A tyrosine on one of the target's helices sits amid the binder's side chains, offering a ring to pack against and a hydroxyl for hydrogen bonding. The target is a polymerase beta nucleotidyltransferase domain-containing protein from Methanospirillum, and the binder is an 80-residue helical minibinder. Every structure and outcome described here is computed, and none is measured.

Target sequence: MDPQSLKEGILQELSSLPVILPGVFLYGSQAEGVADERSDTDLCLVAGPDLDPAWLQKQAWRHIRADRYDIRIFELLPLFMQIRILSTGILISSPDLYALSEYLYPWWKKWDDQRWYQTPIPGAP

Starting binder: MSEKEKILNKEAEFLLEVAEELLELVMKSPHGMSDLSYRLYMLFVHAQKSLDQNEVISEESVKNLQKLVDEVVKEMEEQQ

Predicted starting complex, target first:
């Protein structure tokens, strides 16, 4: 599937949710360009400061096709997965990049405080 | 894409180049990353991802990126 069609399908599916999310990331095999015909599309939904992540997970289960999309809620993931998504994930949707960045930067700080060596140079994925 | 949108994206591209160089200097500094530097880093990452997807960077995002760059520069100058 070409990248534009994949993104359009994701945005169509997200429109079924009763809320507008601060951010949505594509990650995993689709984001890394190694997907095969059996690969699900891995999406990470950011609940943000105003939504309960557990509530959002229920909304995702209710409204999004589970046979095609594997949905994770950012705030419910272990830190190493959160950082992997922030580092290598493709940002599919965000209505306000600045607000999203202000919400998410503390996760990088937390990760860096738990390590003894420098954070990689910005601009990778 | 309109001519105004192309100009905004070129402005964003330039600011992202500046931000990248600035963040490299911050990481090599004995002071390390501050809260302000992490804020710039995260906006840099998201804006770069948007440009990589051929998205239009909003005028507000360009203004915020410029603001954070200026604030990090000021912070580094005060640390000397």
């Amino acid at each position: 599937m070409d990248p534009q069609s994949l993104k359009e399908g994701i945005l169509q599916e997200l429109s079924s949710l009763p809320v507008i999310l601060p951010g949505v990331f594509l990650y995993g095999s689709q984001a890394e360009g190694v997907a095969d015909e059996r690969s699900d599309t891995d999406l990470c939904l950011v609940a943000g400061p105003d939504l309960d992540p557990a509530w959002l997970q229920k909304q995702a289960w209710r409204h999004i096709r589970a046979d095609r999309y594997d949905i994770r809620i950012f705030e419910l993931l272990p830190l190493f997965m959160q950082i992997r998504i922030l580092s290598t994930g493709i940002l599919i949707s965000s209505p306000d990049l600045y607000a999203l960045s202000e919400y998410l930067y503390p996760w990088w700080k937390k990760w860096d405080d738990q390590r003894w060596y420098q954070t990689p140079i910005p601009g990778a994925p | 894409m309109s001519e105004k949108e192309k100009i905004l994206n070129k402005e964003a591209e330039f600011l992202l180049e500046v931000a990248e160089e600035l963040l490299e200097l911050v990481m090599k500094s004995p002071h390390g990353m501050s809260d302000l530097s992490y804020r710039l880093y995260m906006l840099f990452v998201h804006a770069q991802k948007s440009l990589d997807q051929n998205e239009v960077i909003s005028e507000e995002s360009v203004k915020n990126l410029q603001k954070l760059v200026d604030e990090v520069v000021k912070e580094m100058e005060e640390q000397q």

That tyrosine is the target's Tyr105. The binder's second helix runs past it, reaching from target Trp108 and Asp112 to the strand residues Ile90 and Leu91. Each round mutates the parent sequence, meaning the best binder so far, and is judged against it.

## Round 1: L43H and F44Y

Together, L43H and F44Y make the modelled interaction much weaker. In the parent sequence, Leu43 on helix 2 rests against target Leu97, Tyr98 and Ser101, while Phe44 has no consistent partner. The variant cannot be placed reliably on the target. A polar histidine on this largely hydrophobic patch is the likelier cause, though the pairing leaves that open.

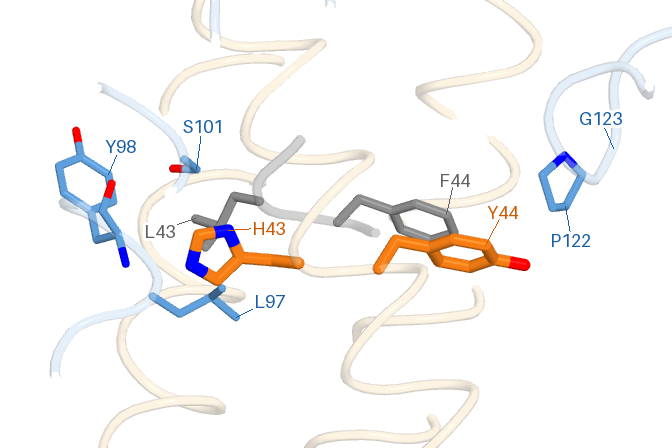
L43H and F44Y near target Leu97, Tyr98 and Ser101, with old side chains gray, new ones orange and target residues blue. Throughout, dashed lines are the polar contacts of just the one model drawn; the discussion ignores those that don't recur across predictions.

## Round 2: F14E and L43F

With F14E and L43F, the modelled interaction gets stronger, and both enter the parent sequence. Position 14, on helix 1, makes no lasting target contact either way. Phe43 meets the same target residues as leucine did, and its broader ring may cover them better, although its effect is not isolated. Elsewhere, binder Leu68 gains contact with target Tyr98, and binder Gln53 leaves target Ile90.

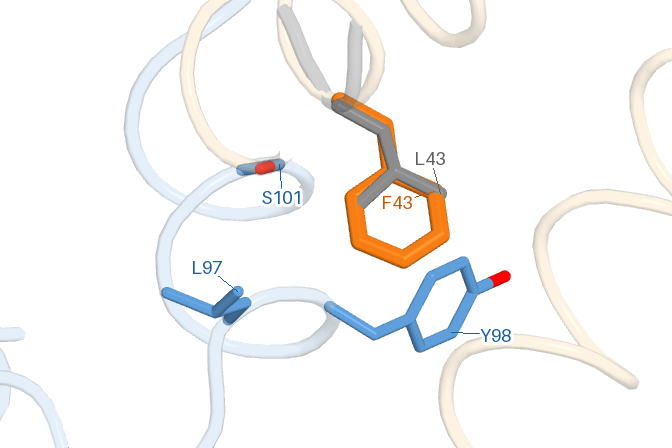
L43F beside target Leu97, Tyr98 and Ser101.

## Round 3: D35Q and H46G

D35Q and H46G weaken the modelled interaction sharply. On helix 2 of the parent sequence, Asp35 hydrogen-bonds to target Tyr105, while His46 nestles among target Leu91, Leu100 and Leu104 and hydrogen-bonds to Ser101. No trustworthy binding geometry emerges for the variant. Glycine probably leaves that hollow empty and loosens the helix, but the mutation at 35 may also contribute.

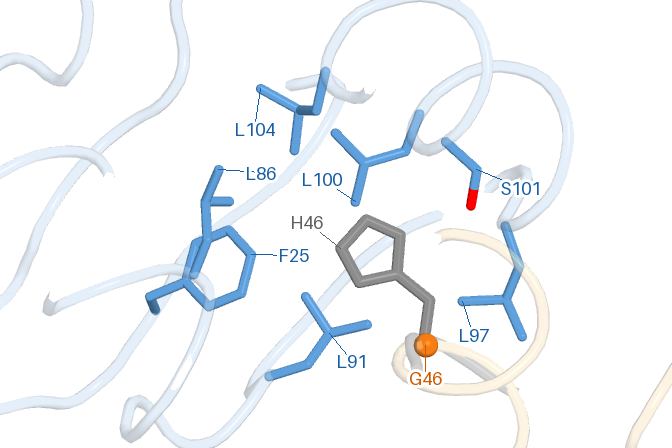
H46G, laid onto the parent's pose, with target Leu91, Leu100, Ser101 and Leu104.

## Round 4: K49Y

K49Y alone leaves the modelled interaction far weaker. Lys49, late in helix 2, lies against target Leu91 and hydrogen-bonds to the backbone of Leu86 and Gly89. Tyrosine trades all this for contact with target Ile90, and binder Gln53 loses a hydrogen bond to the Leu91 backbone. A flexible chain tipped with an ammonium group seems to suit these backbone carbonyls better than a rigid ring.

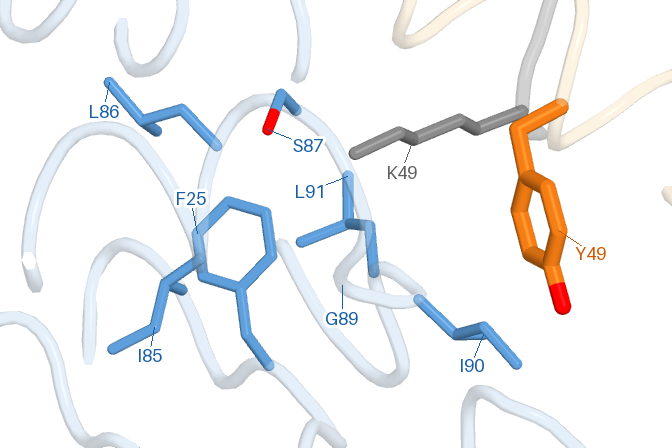
K49Y among target Leu86, Gly89, Ile90 and Leu91.

## Round 5: M42H

After M42H, the predicted interaction is much weaker. Met42, midway along helix 2, fits against target Ser101, Leu104 and Tyr105, whereas the histidine variant finds no dependable placement. This surface presumably prefers an aliphatic side chain to a polar ring that is costly to strip of water.

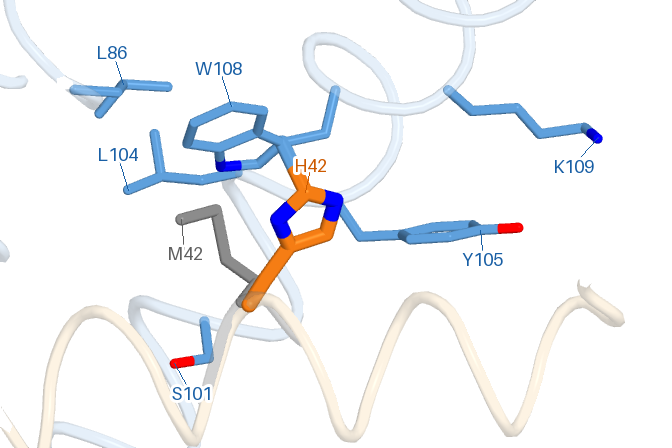
M42H with target Ser101, Leu104, Tyr105 and Trp108.

## Round 6: A47I

A47I makes the modelled interaction much stronger and is carried forward. Its own contacts do not explain this, since both residues at this helix 2 position only graze target Leu97. Nearby, binder Lys49 gains contact with target Phe25 and a hydrogen bond to the Ser87 backbone. Binder Gln53 exchanges its bond to target Leu91 for packing against Ile90, and binder His46 loses its bond to target Ser101. The larger, branched side chain may subtly reseat the helix.

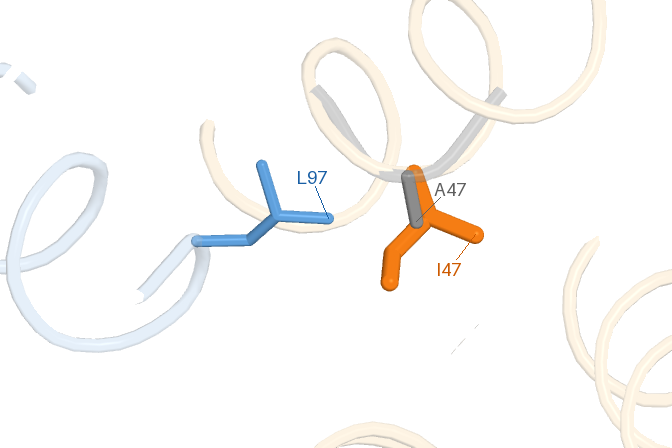
A47I next to target Leu97.

## Round 7: F43H

The modelled interaction gets far weaker with F43H. Phenylalanine covers target Leu97, Tyr98 and Ser101, but histidine yields no reliable complex. Histidine at 43 is thus damaging without the accompanying mutation of round 1, which suggests that the patch needs nonpolar surface more than it needs a ring.

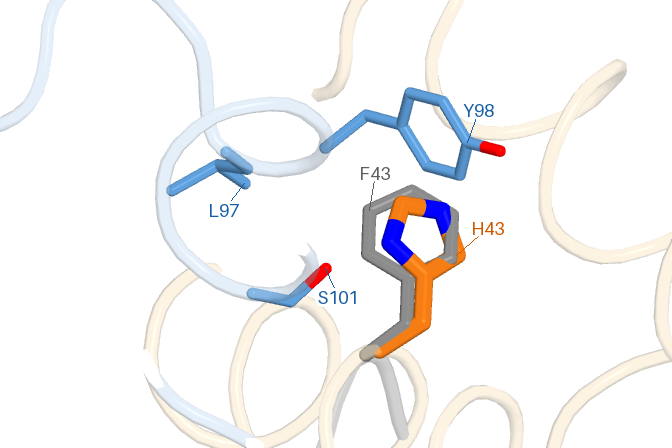
F43H, overlaid on the parent's pose, with target Leu97, Tyr98 and Ser101.

## Round 8: H46I

H46I strengthens the modelled interaction and joins the parent sequence. Histidine touches target Leu91, Leu100, Ser101 and Leu104, while isoleucine settles against Leu97, Leu100 and Ser101. The backbone of binder Phe43 gains a hydrogen bond to target Ser101, though binder Leu68 slips off target Tyr98. With histidine's own hydrogen bond already gone, a hydrocarbon side chain plausibly suits this leucine-lined hollow better.

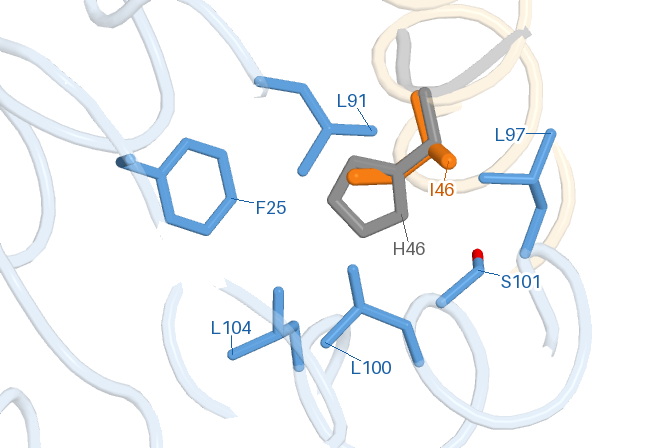
H46I surrounded by target Leu91, Leu97, Leu100, Ser101 and Leu104.

## Round 9: N64D

N64D leaves the modelled interaction essentially unchanged, so the parent sequence stays. On helix 3, asparagine and aspartate both lean on target Tyr98. They are similar in shape, and the added charge appears to matter little.

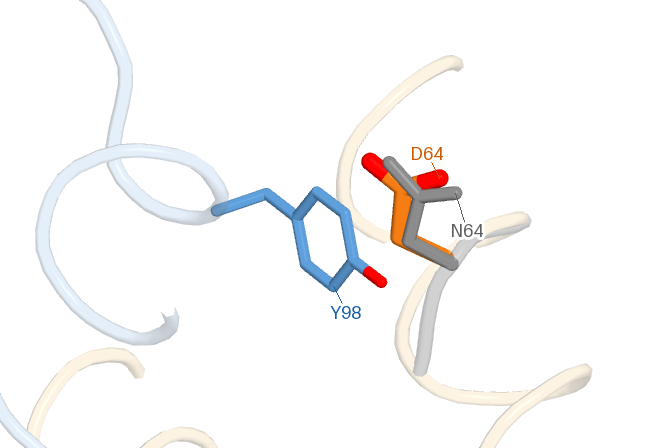
N64D beside target Tyr98.

## Round 10: Y38K and Y41E

With Y38K and Y41E, the modelled interaction holds steady, and neither is kept. Tyr38, on helix 2, contacts target Tyr105, Trp108 and Lys109 and hydrogen-bonds to Asp112. Lysine gives up the aromatic partners and forms a salt bridge with Asp112, but approaches the target's positive Arg115. At binder position 41, glutamate retains tyrosine's contact with Trp108 and adds a hydrogen bond to it. Gains and losses may cancel.

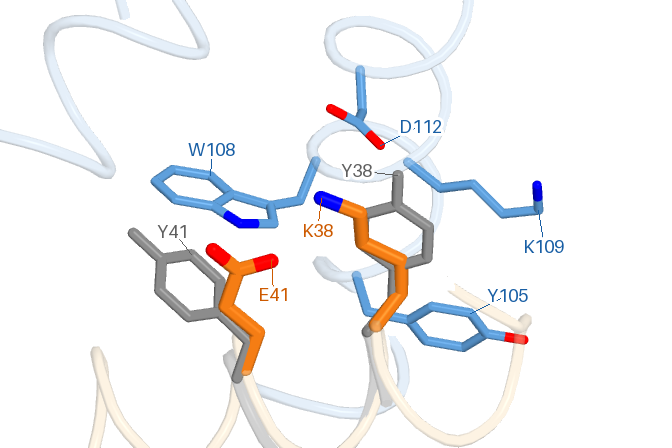
Y38K and Y41E with target Tyr105, Trp108, Lys109 and Asp112.

## Round 11: L68D

L68D makes no appreciable difference to the modelled interaction and is set aside. Leu68, on helix 3, only brushes target Tyr98, whereas aspartate packs against it and hydrogen-bonds to it, close to the negative target Glu102. Binder Lys67 also bonds to Tyr98, while binder Arg39 moves its hydrogen bond from Tyr98 to Tyr105 and stops packing against Glu102. Charge repulsion may offset the new bonds.

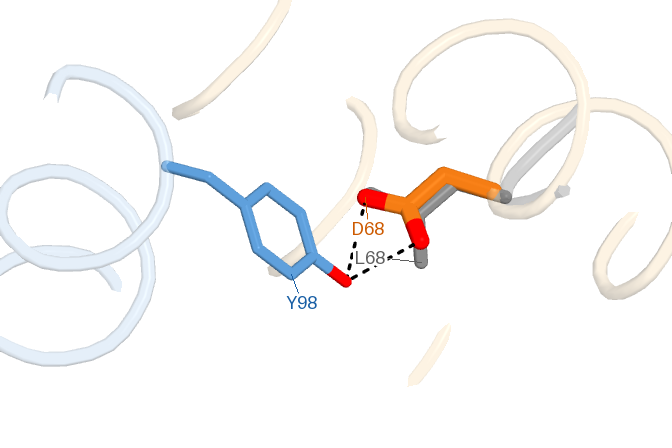
L68D next to target Tyr98.

## Round 12: N64Y

The modelled interaction is about as strong with N64Y as without, so Asn64 remains. Tyrosine keeps the contact with target Tyr98. Meanwhile binder Ile46 picks up target Leu91, and binder Arg39 loses its packing against target Glu102. Position 64 appears as tolerant of bulk as of charge.

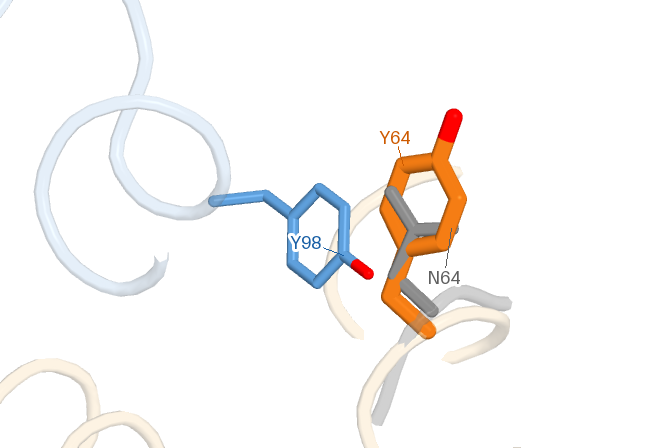
N64Y alongside target Tyr98.

## Round 13: F43N and K49Y

Combining F43N and K49Y makes the modelled interaction much weaker. The small, polar Asn43 loses phenylalanine's hold on target Leu97, Tyr98 and Ser101. Tyr49 still touches target Leu91, but lacks lysine's contact with Phe25 and its bonds to the backbone of Leu86, Ser87 and Gly89. K49Y was harmful alone in round 4, so asparagine's share is uncertain.

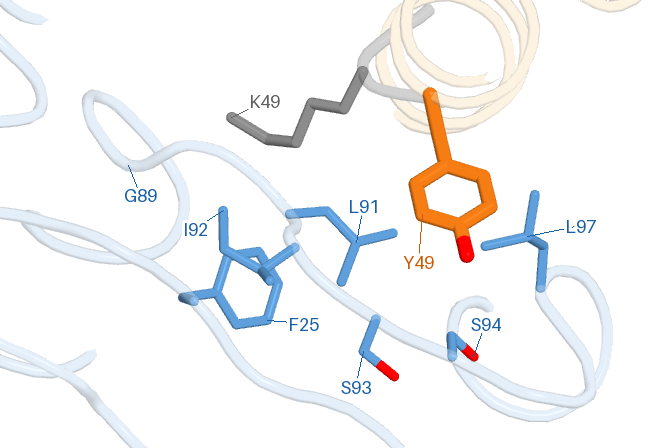
K49Y with target Phe25, Gly89 and Leu91.

## Round 14: L36S and F43Y

L36S and F43Y leave the predicted interaction level with that of the parent sequence, which is retained. Neither leucine nor serine at 36, early in helix 2, engages the target consistently. Tyr43 preserves the packing against target Leu97, Tyr98 and Ser101, along with the bond from its own backbone to Ser101. Binder Leu68 gains packing against target Tyr98, and binder Arg39 loses it against target Glu102.

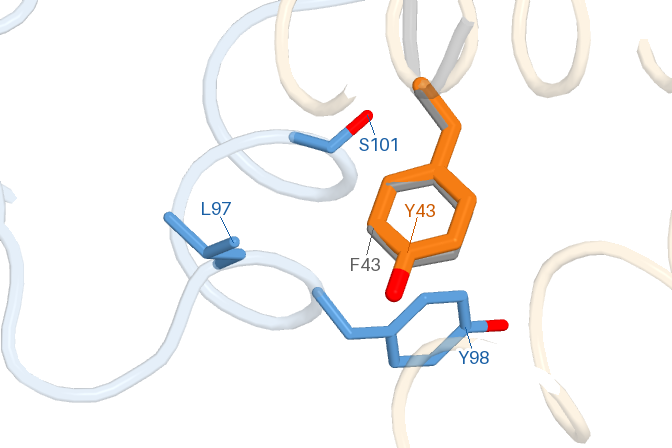
F43Y against target Leu97, Tyr98 and Ser101.

## Round 15: M42V

Under M42V, the modelled interaction scarcely changes, and methionine stays. Valine still reaches target Ser101, Tyr105 and Trp108, but misses Leu86 and Leu104. Binder Tyr38 also leaves Tyr105, and the backbone of binder Phe43 loses its bond to Ser101. Set beside M42H, this suggests that nonpolar character matters more here than length.

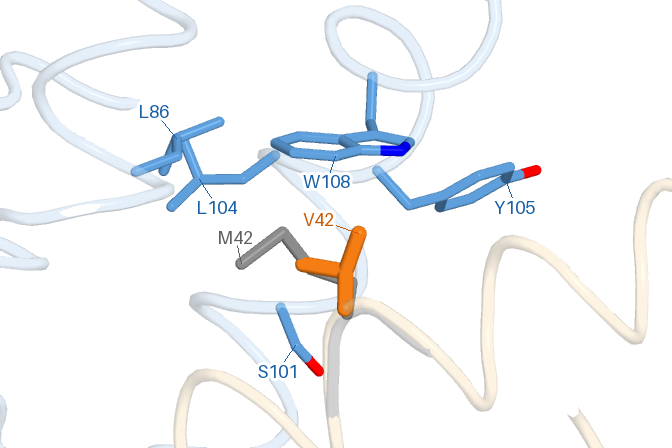
M42V among target Leu86, Ser101, Leu104, Tyr105 and Trp108.

## Round 16: F43Y

On its own, F43Y makes the modelled interaction neither stronger nor weaker, and it is not adopted. Tyrosine reproduces phenylalanine's contacts with target Leu97, Tyr98 and Ser101. Unlike histidine, it keeps the benzene ring, which probably supplies the nonpolar surface while the hydroxyl is simply tolerated.

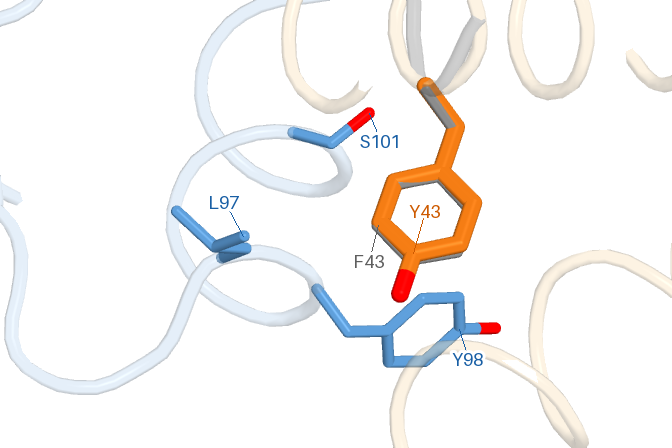
F43Y with target Leu97, Tyr98 and Ser101.

## Round 17: I47V and Q53A

Pairing I47V with Q53A leaves the modelled interaction about the same, and the parent sequence stands. Val47 loses isoleucine's faint touch on target Leu97. At the end of helix 2, Ala53 gives up glutamine's packing against target Ile90 and only skims Leu91. Both contacts seem dispensable, and valine's branched shape may preserve whatever isoleucine provides over alanine.

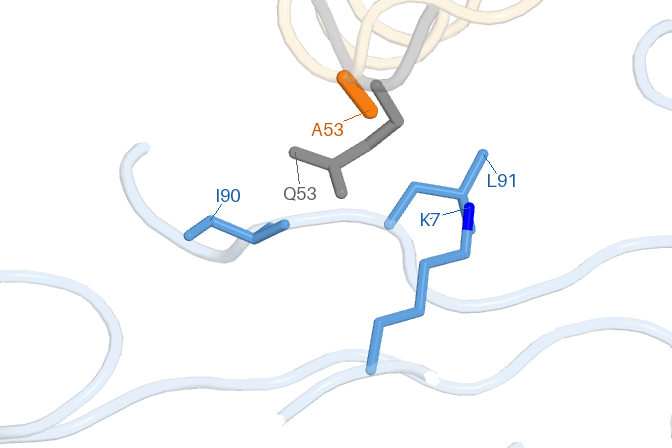
Q53A near target Lys7, Ile90 and Leu91.

## Round 18: M42L and E55K

M42L and E55K have little net effect on the modelled interaction and are not carried forward. Leu42 keeps target Ser101, Leu104 and Tyr105 but drops Leu86 and Trp108, and binder Ile46 loses target Leu100. In the loop after helix 2, Glu55 forms a salt bridge with target Lys7. Lysine puts a like charge there instead, perhaps compensated by its new hydrogen bond to the backbone of target Ile92.

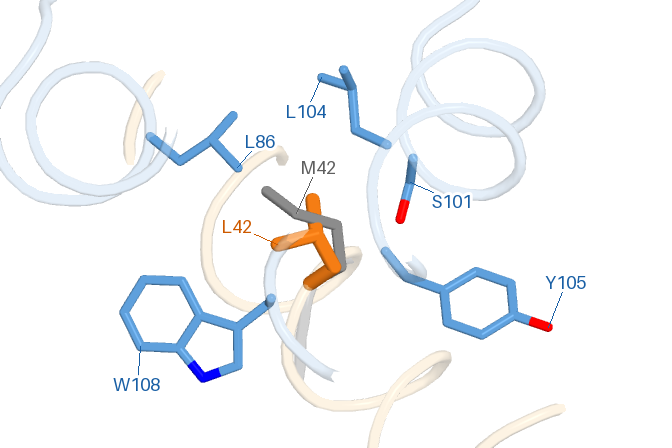
M42L with target Leu86, Ser101, Leu104, Tyr105 and Trp108.

## What the predictions favor

The best design overall is the parent sequence from round 8, carrying F14E, L43F, H46I and A47I. Its modelled interaction is much stronger than that of the starting binder.

Final binder: MSEKEKILNKEAEELLEVAEELLELVMKSPHGMSDLSYRLYMFFVIIQKSLDQNEVISEESVKNLQKLVDEVVKEMEEQQ

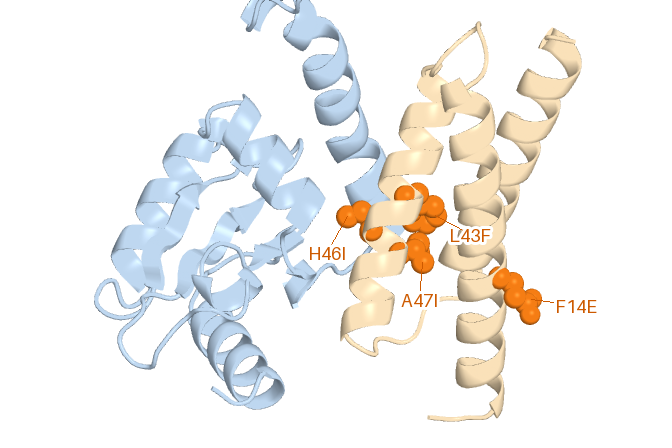
The whole final complex, with the target pale blue, the binder pale orange and side chains that differ from the start as orange spheres.

The predictions favor a binder helix with a nonpolar center facing the target from Leu97 to Tyr105. That means methionine, valine or leucine at 42, phenylalanine or tyrosine at 43, and isoleucine at 46. They also favor a branched hydrophobic residue at 47, although it hardly meets the target, and lysine at 49 to hydrogen-bond to the target backbone at Leu86, Ser87 and Gly89.

Around this center, binder Asp35 bonds to target Tyr105 and binder Arg39 pairs with target Glu102, though neither is tested alone. Binder positions 38, 41, 53, 55, 64 and 68 accept the mutations tried, and new polar contacts there bring no net predicted gain. The substitutions to avoid are histidine at 42 or 43 and tyrosine at 49. Glycine at 46 and asparagine at 43 also look unfavorable, with less certainty because each appears only alongside another mutation.